# Changing an antibody Fv against a FeoA-like domain

The target is a ferrous iron transporter FeoA-like domain-containing protein from Planctomycetota, possibly just one domain of it. All structures and binding effects here are computational predictions, with no experimental measurements behind them.

Target sequence: MVNSVVSLKTLLPGQFGEVFRLEGRPEDIHRLEEFGLGRGTRIEMFRAGNPCIVRMGSNKVCLRLDRALDVLVRSVG

Starting design: VH: EVKLDETGGGLVQPGRPMKLSCVASGFTFSKYAMNWVRQSPEKGLEWVAQIDSKSAKYETYYSDSVKGRFTISRDDSKSSVYLQMNNLRVEDMGIYYCTGFFHYIVYWGQGTSVTVSS VL: DVVMTQTPLSLPVSLGDQASISCRSSQSLLNSFGINLLRWYLQKPGQSPKVLIYKASNLASGVPDRFSGSGSGTDFTLKISRVEAEDLGVYFCSQNTHDPATFGGGTKLEIK

Numbering is sequential along each chain. Antibody residues are marked heavy or light, and unmarked residues belong to the target.

The starting design contacts both ends of the target chain. Heavy Trp47 and Tyr61 rest against Met1 and Val2, while heavy Gln50 and light Asn96 hydrogen-bond to the Val2 backbone and Asn3, respectively. Light Phe33 lies across Phe16, Gly17, Arg42 and Val76, and light Lys55 reaches the last residue, Gly77. Each step is made on the running best and compared with it.

## Step 1: heavy Ser55Gln + light Asp99Gly

This pair is predicted to be advantageous and becomes the running best. In CDR-H2, heavy Ser55 only grazes Ser7 and Leu72. The longer glutamine packs against Leu72, and its backbone hydrogen-bonds to Arg21. In CDR-L3, light Gly99 gives up the aspartate's contact with Val2. Elsewhere, heavy Asp52 gains a salt bridge to Arg74 and heavy Lys57 loses one to Glu23. Either change could supply the benefit.

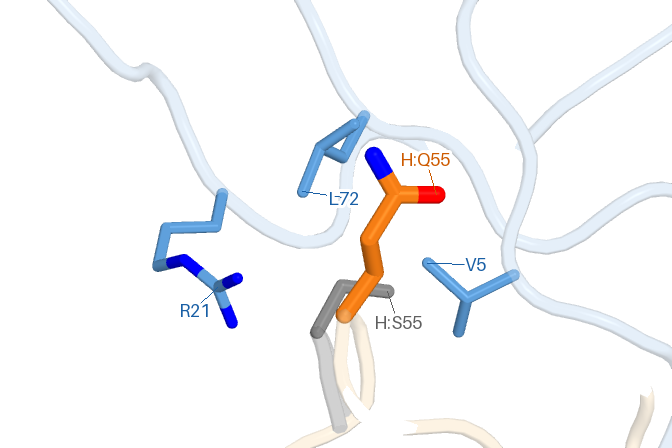
Heavy Ser55Gln near target Val5, Arg21 and Leu72, with the old binder overlaid on the new pose (old side chain gray, new orange, target residues blue). These views use one predicted model apiece and draw its polar contacts as dashes; the text follows the consensus of the predictions, so the two can differ.

## Step 2: light Lys55Glu + light Ala101Asn

The variant is expected to be a weaker binder and is dropped. Light Lys55, in CDR-L2, packs against Gly77 and hydrogen-bonds to its backbone, whereas glutamate cannot donate that bond and makes no lasting contact. Light Asn101, in CDR-L3, loses the alanine's packing on Met1. Loosening both ends of the target plausibly explains the decline.

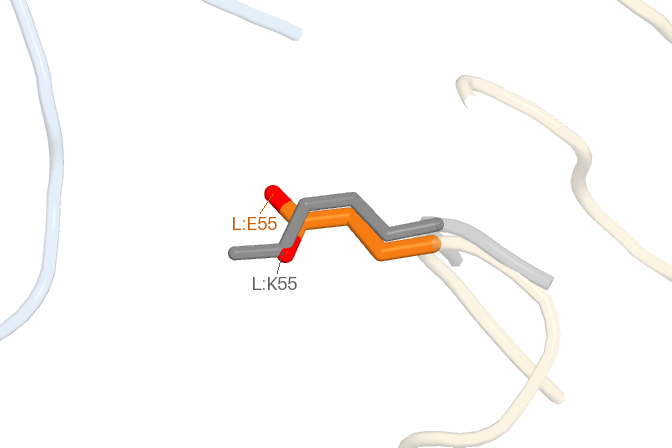
Light Lys55Glu, with the old binder overlaid on the new pose and no target residue near enough to draw.

## Step 3: heavy Phe102Pro + light Ser32Asn

These changes are predicted to be severely damaging and are discarded. Beforehand, heavy Phe102 in CDR-H3 packs against Val6, and light Ser32 in CDR-L1 hydrogen-bonds to Arg42. The variant cannot be placed reliably on the target. Proline may distort its loop, but the asparagine could also be responsible.

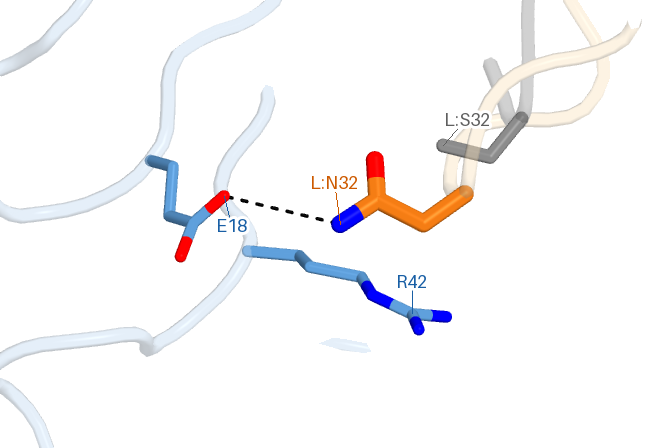
Light Ser32Asn beside target Glu18 and Arg42.

## Step 4: heavy Asp52Thr + light Ala101Val

This design scores far below the running best and is set aside. Neutral threonine cannot keep the salt bridge from heavy Asp52 to Arg74, and valine adds branching where light Ala101 meets Met1. Both are plausible costs, though no dependable pose emerges to separate them.

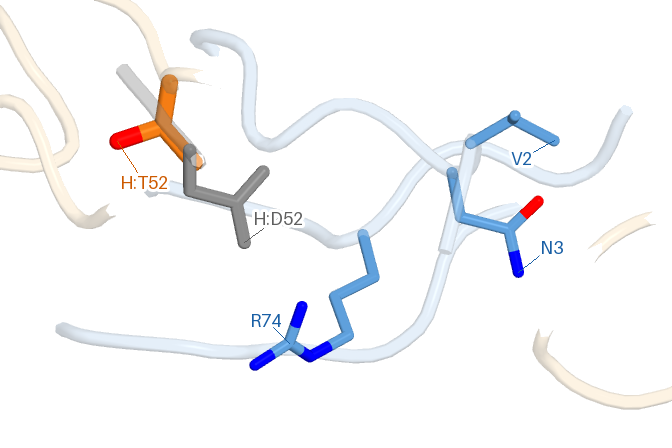
Heavy Asp52Thr with target Val2, Asn3 and Arg74.

## Step 5: heavy Ala56Phe + light Leu37Val

A much weaker binder is expected, so neither change is kept. Heavy Ala56 in CDR-H2 sits against Val5 and Phe20, and light Leu37 in CDR-L1 against Val76. The new binding position is uncertain, but a phenyl ring may be too large for the alanine's space.

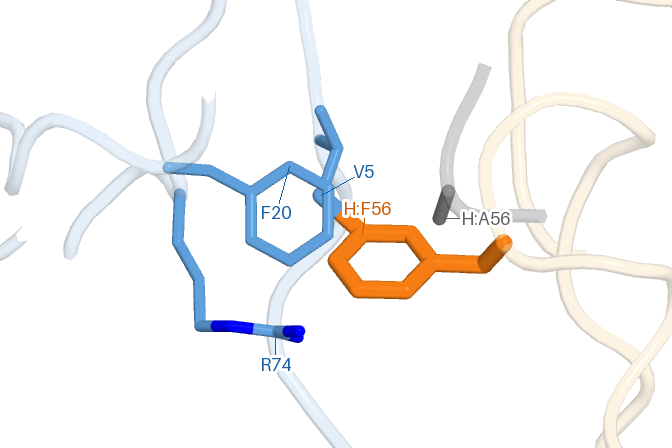
Heavy Ala56Phe among target Val5, Phe20 and Arg74.

## Step 6: heavy Gln55Ser + heavy Phe101Leu

The pair is predicted to be tolerated, without displacing the running best. Heavy Ser55 keeps the backbone bond to Arg21 but loses the packing on Leu72. In CDR-H3, heavy Leu101 reaches Gly77, where phenylalanine only brushed Ser4. Other contacts form at Ser4 and Val5 as packing on Val6 disappears, so gains and losses may cancel.

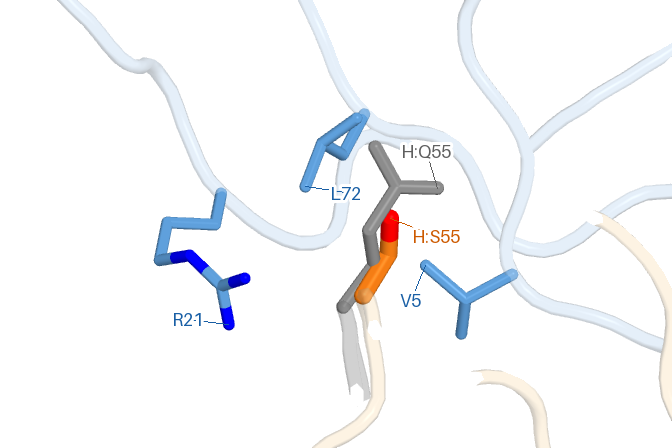
Heavy Gln55Ser with target Val5, Arg21 and Leu72.

## Step 7: heavy Tyr104His + light Lys55Ser

The variant scores about level with the running best and is not adopted. Heavy Tyr104 in CDR-H3 skims Leu12, Gln15 and Gly77, while histidine skims only Gln15. Light Ser55 loses the lysine's hydrogen bond and retains only faint contact with Gly77. That bond therefore seems dispensable, which makes it an unlikely sole explanation for step 2.

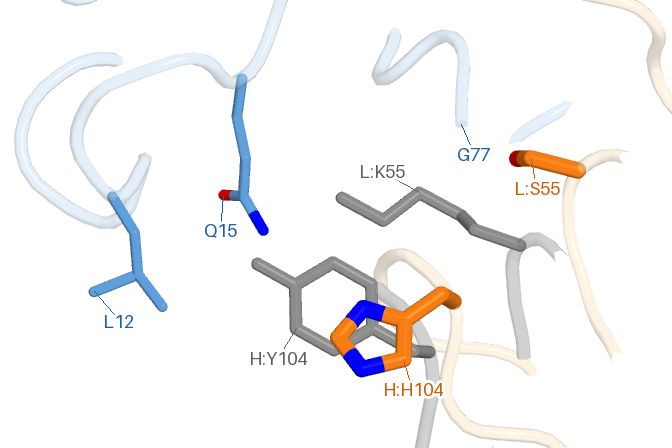
Heavy Tyr104His and light Lys55Ser near target Leu12, Gln15 and Gly77.

## Step 8: heavy Lys57Asp + light Asn31Leu

These changes are predicted to be tolerated but bring no gain, and the running best stands. In CDR-H2, aspartate replaces the like-charge pairing of heavy Lys57 and Arg21 with a salt bridge. Light Leu31 in CDR-L1 stays peripheral, brushing Arg42 as well as Val76. The bridge may be offset by the cost of shedding water, or by heavy His103 losing its hydrogen bond to Thr10.

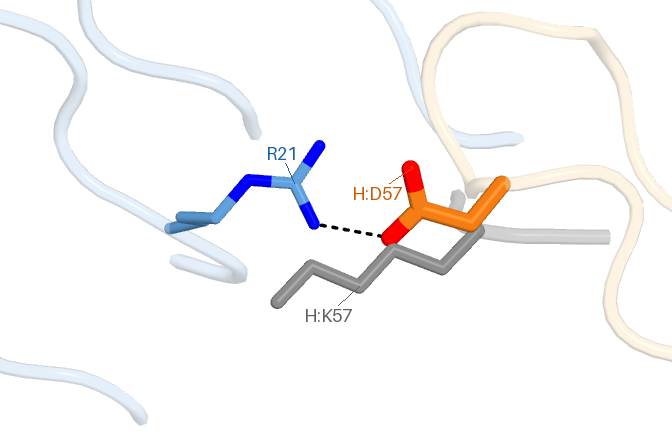
Heavy Lys57Asp facing target Arg21.

## Step 9: heavy Asp52Glu + light Ile35Leu

The result is expected to be a stronger binder and becomes the running best. One carbon longer than aspartate, heavy Glu52 keeps the Arg74 salt bridge while also packing on Ser4 and hydrogen-bonding to the Val5 backbone. Heavy Gln55 gains hydrogen bonds to Glu23 and Asp70. In CDR-L1, light Leu35 packs on Phe16 as isoleucine did. The contacts point toward the glutamate, although its effect is not isolated.

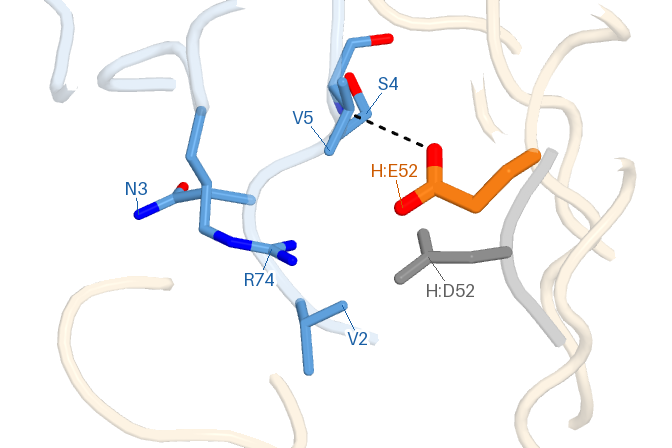
Heavy Asp52Glu alongside target Val2, Asn3, Ser4, Val5 and Arg74.

## Step 10: heavy Ala33Phe + light Asn96Lys

This combination is predicted to be highly damaging and is dropped. Heavy Ala33 in CDR-H1 lies just within reach of Ser4, and light Asn96 in CDR-L3 hydrogen-bonds to Asn3. No reliable arrangement is found afterward. Either larger side chain might crowd the target's N-terminal loop.

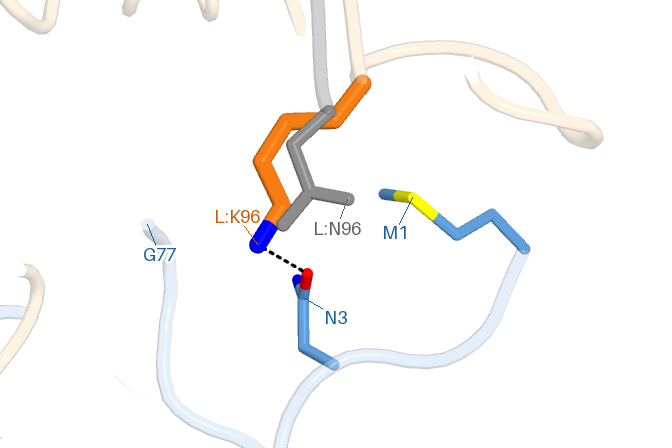
Light Asn96Lys with target Met1, Asn3 and Gly77.

## Step 11: heavy Glu52Phe + light Asn96Gly

The design scores far below the running best and is discarded. Phenylalanine cannot reproduce the polar bonds from heavy Glu52 to Val5 and Arg74, and light Gly96 has no side chain to offer Asn3. The pose is unresolved, but the outcome fits a need for polar partners here.

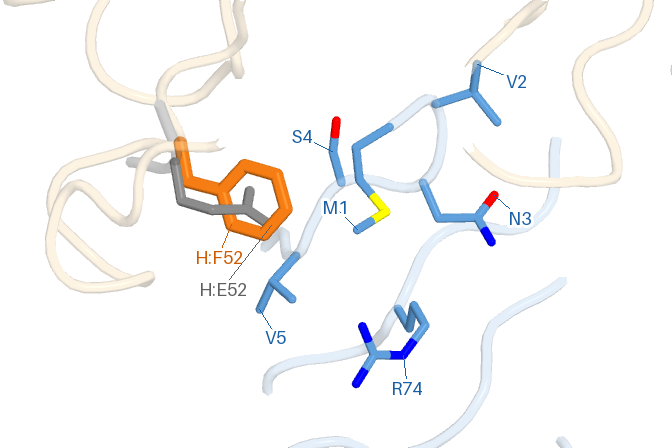
Heavy Glu52Phe near target Met1 through Val5 and Arg74.

## Step 12: light Leu37Ala + light Lys55Leu

These changes are predicted to be advantageous, and both enter the running best. Light position 37 trades leucine's packing on Val76 for alanine's on Gly77. Light Lys55 has no stable contact by this stage, and leucine just reaches Gly77. Heavy Tyr104 gains a hydrogen bond to the Phe16 backbone, and the light Ser32 backbone gains one to Arg42. The smaller alanine may let the target's C-terminal end settle closer.

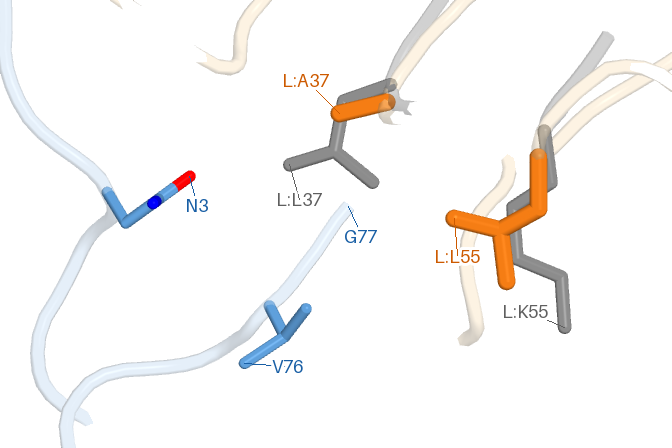
Light Leu37Ala and Lys55Leu with target Asn3, Val76 and Gly77.

## Step 13: light Ser32Val + light Gly99Asp

The variant is expected to be a weaker binder and is not kept. Light Val32 packs against Arg42 but loses the backbone hydrogen bond to it. Light Asp99 regains contact with Val2. Valine may suit the charged arginine poorly, or glycine's flexibility may help CDR-L3.

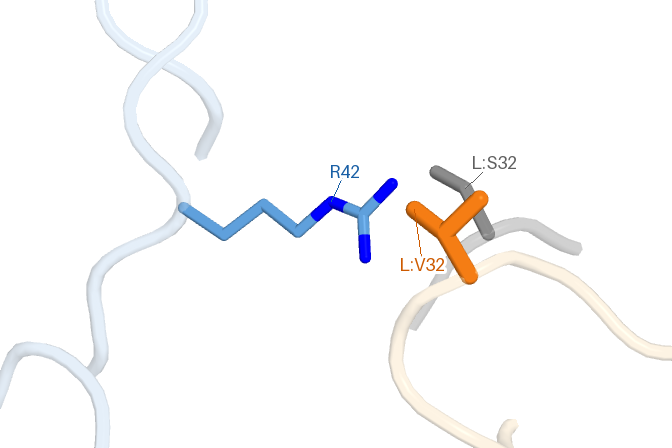
Light Ser32Val beside target Arg42.

## Step 14: light Leu35Tyr + light Gly99Asp

This pair scores well below the running best and is dropped. Light Tyr35 packs on Phe16 just as leucine does, and light Asp99 again meets Val2. These contacts do not explain so large a decline.

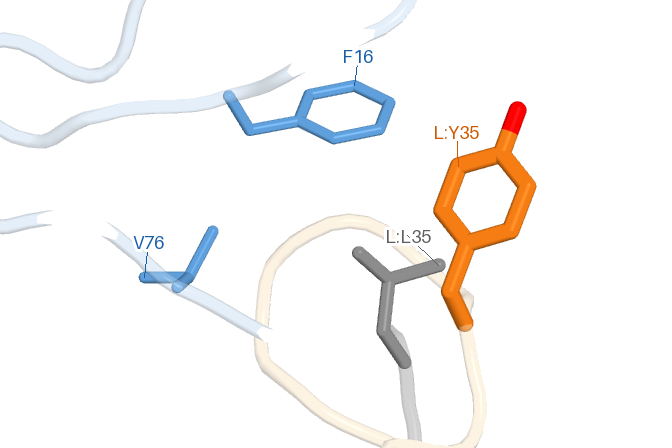
Light Leu35Tyr near target Phe16 and Val76.

## Step 15: light Ser32Val + light Leu35Tyr

Together these are predicted to be severely damaging, leaving the running best unchanged. Light Val32 keeps the backbone bond to Arg42 and adds packing, and light Tyr35 still meets Phe16. However, heavy Tyr32 loses Val6 and Thr10. Among steps 13 to 15, both large declines include light Tyr35, suggesting that its bulky, hydroxyl-bearing ring fits poorly.

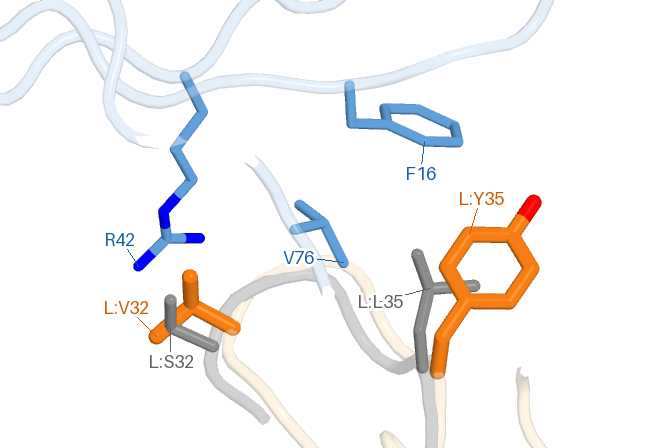
Light Ser32Val and Leu35Tyr with target Phe16, Arg42 and Val76.

## Step 16: heavy Ser53Gly + light Leu55Ala

A far weaker binder is expected, and the pair is discarded. Heavy position 53 in CDR-H2 loses its faint contact with Val5, and light position 55 its faint contact with Gly77. Such small losses hardly account for the outcome. Glycine may loosen CDR-H2, but that is an inference.

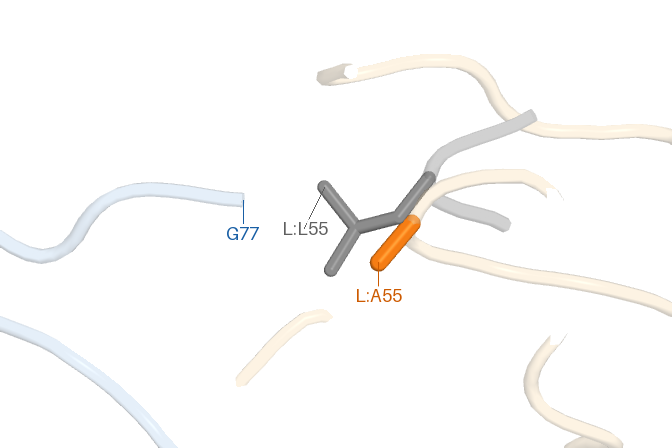
Light Leu55Ala near target Gly77.

## The final design

The best design comes from step 12. It carries heavy Asp52Glu + Ser55Gln and light Ile35Leu + Leu37Ala + Lys55Leu + Asp99Gly. It scores far above the start, with moderate confidence in its predicted interface.

Final design: VH: EVKLDETGGGLVQPGRPMKLSCVASGFTFSKYAMNWVRQSPEKGLEWVAQIESKQAKYETYYSDSVKGRFTISRDDSKSSVYLQMNNLRVEDMGIYYCTGFFHYIVYWGQGTSVTVSS VL: DVVMTQTPLSLPVSLGDQASISCRSSQSLLNSFGLNALRWYLQKPGQSPKVLIYLASNLASGVPDRFSGSGSGTDFTLKISRVEAEDLGVYFCSQNTHGPATFGGGTKLEIK

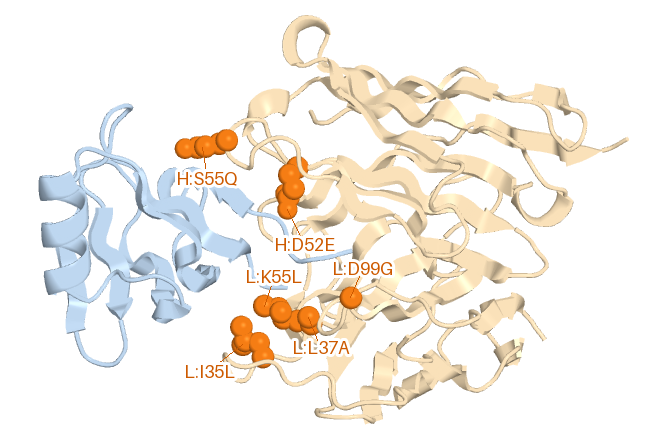
The whole final complex, with the target pale blue, the binder pale orange and side chains that differ from the start as orange spheres.

## What this target wants from a binder

The predictions favor holding both ends of the target, though paired changes leave individual contributions uncertain.

At the N-terminal end, they favor aromatic heavy Trp47 and Tyr61 against Met1 and Val2, with small residues at light 101 and heavy 56 beside Met1 and Val5. Polar side chains supply the hydrogen bonds: heavy Gln50 to the Val2 backbone, light Asn96 to Asn3 and heavy Glu52 to the Val5 backbone. The glutamate's salt bridge to Arg74 does not persist in the final model. Nearby, heavy Gln55 reaches Glu23, Asp70 and Leu72.

Around Phe16, Val76 and Gly77, the favored arrangement has aromatic light Phe33 and heavy Tyr104, aliphatic light Leu35 and Leu55, and small light Ala37. Light Ser32 bonds to Arg42 through its backbone, and glycine is preferred at light 99.

The predictions argue against tyrosine at light 35, removing the acid at heavy 52 and replacing light Asn96. More tentatively, they disfavor large rings at heavy 33 or 56, proline at heavy 102 and glycine at heavy 53.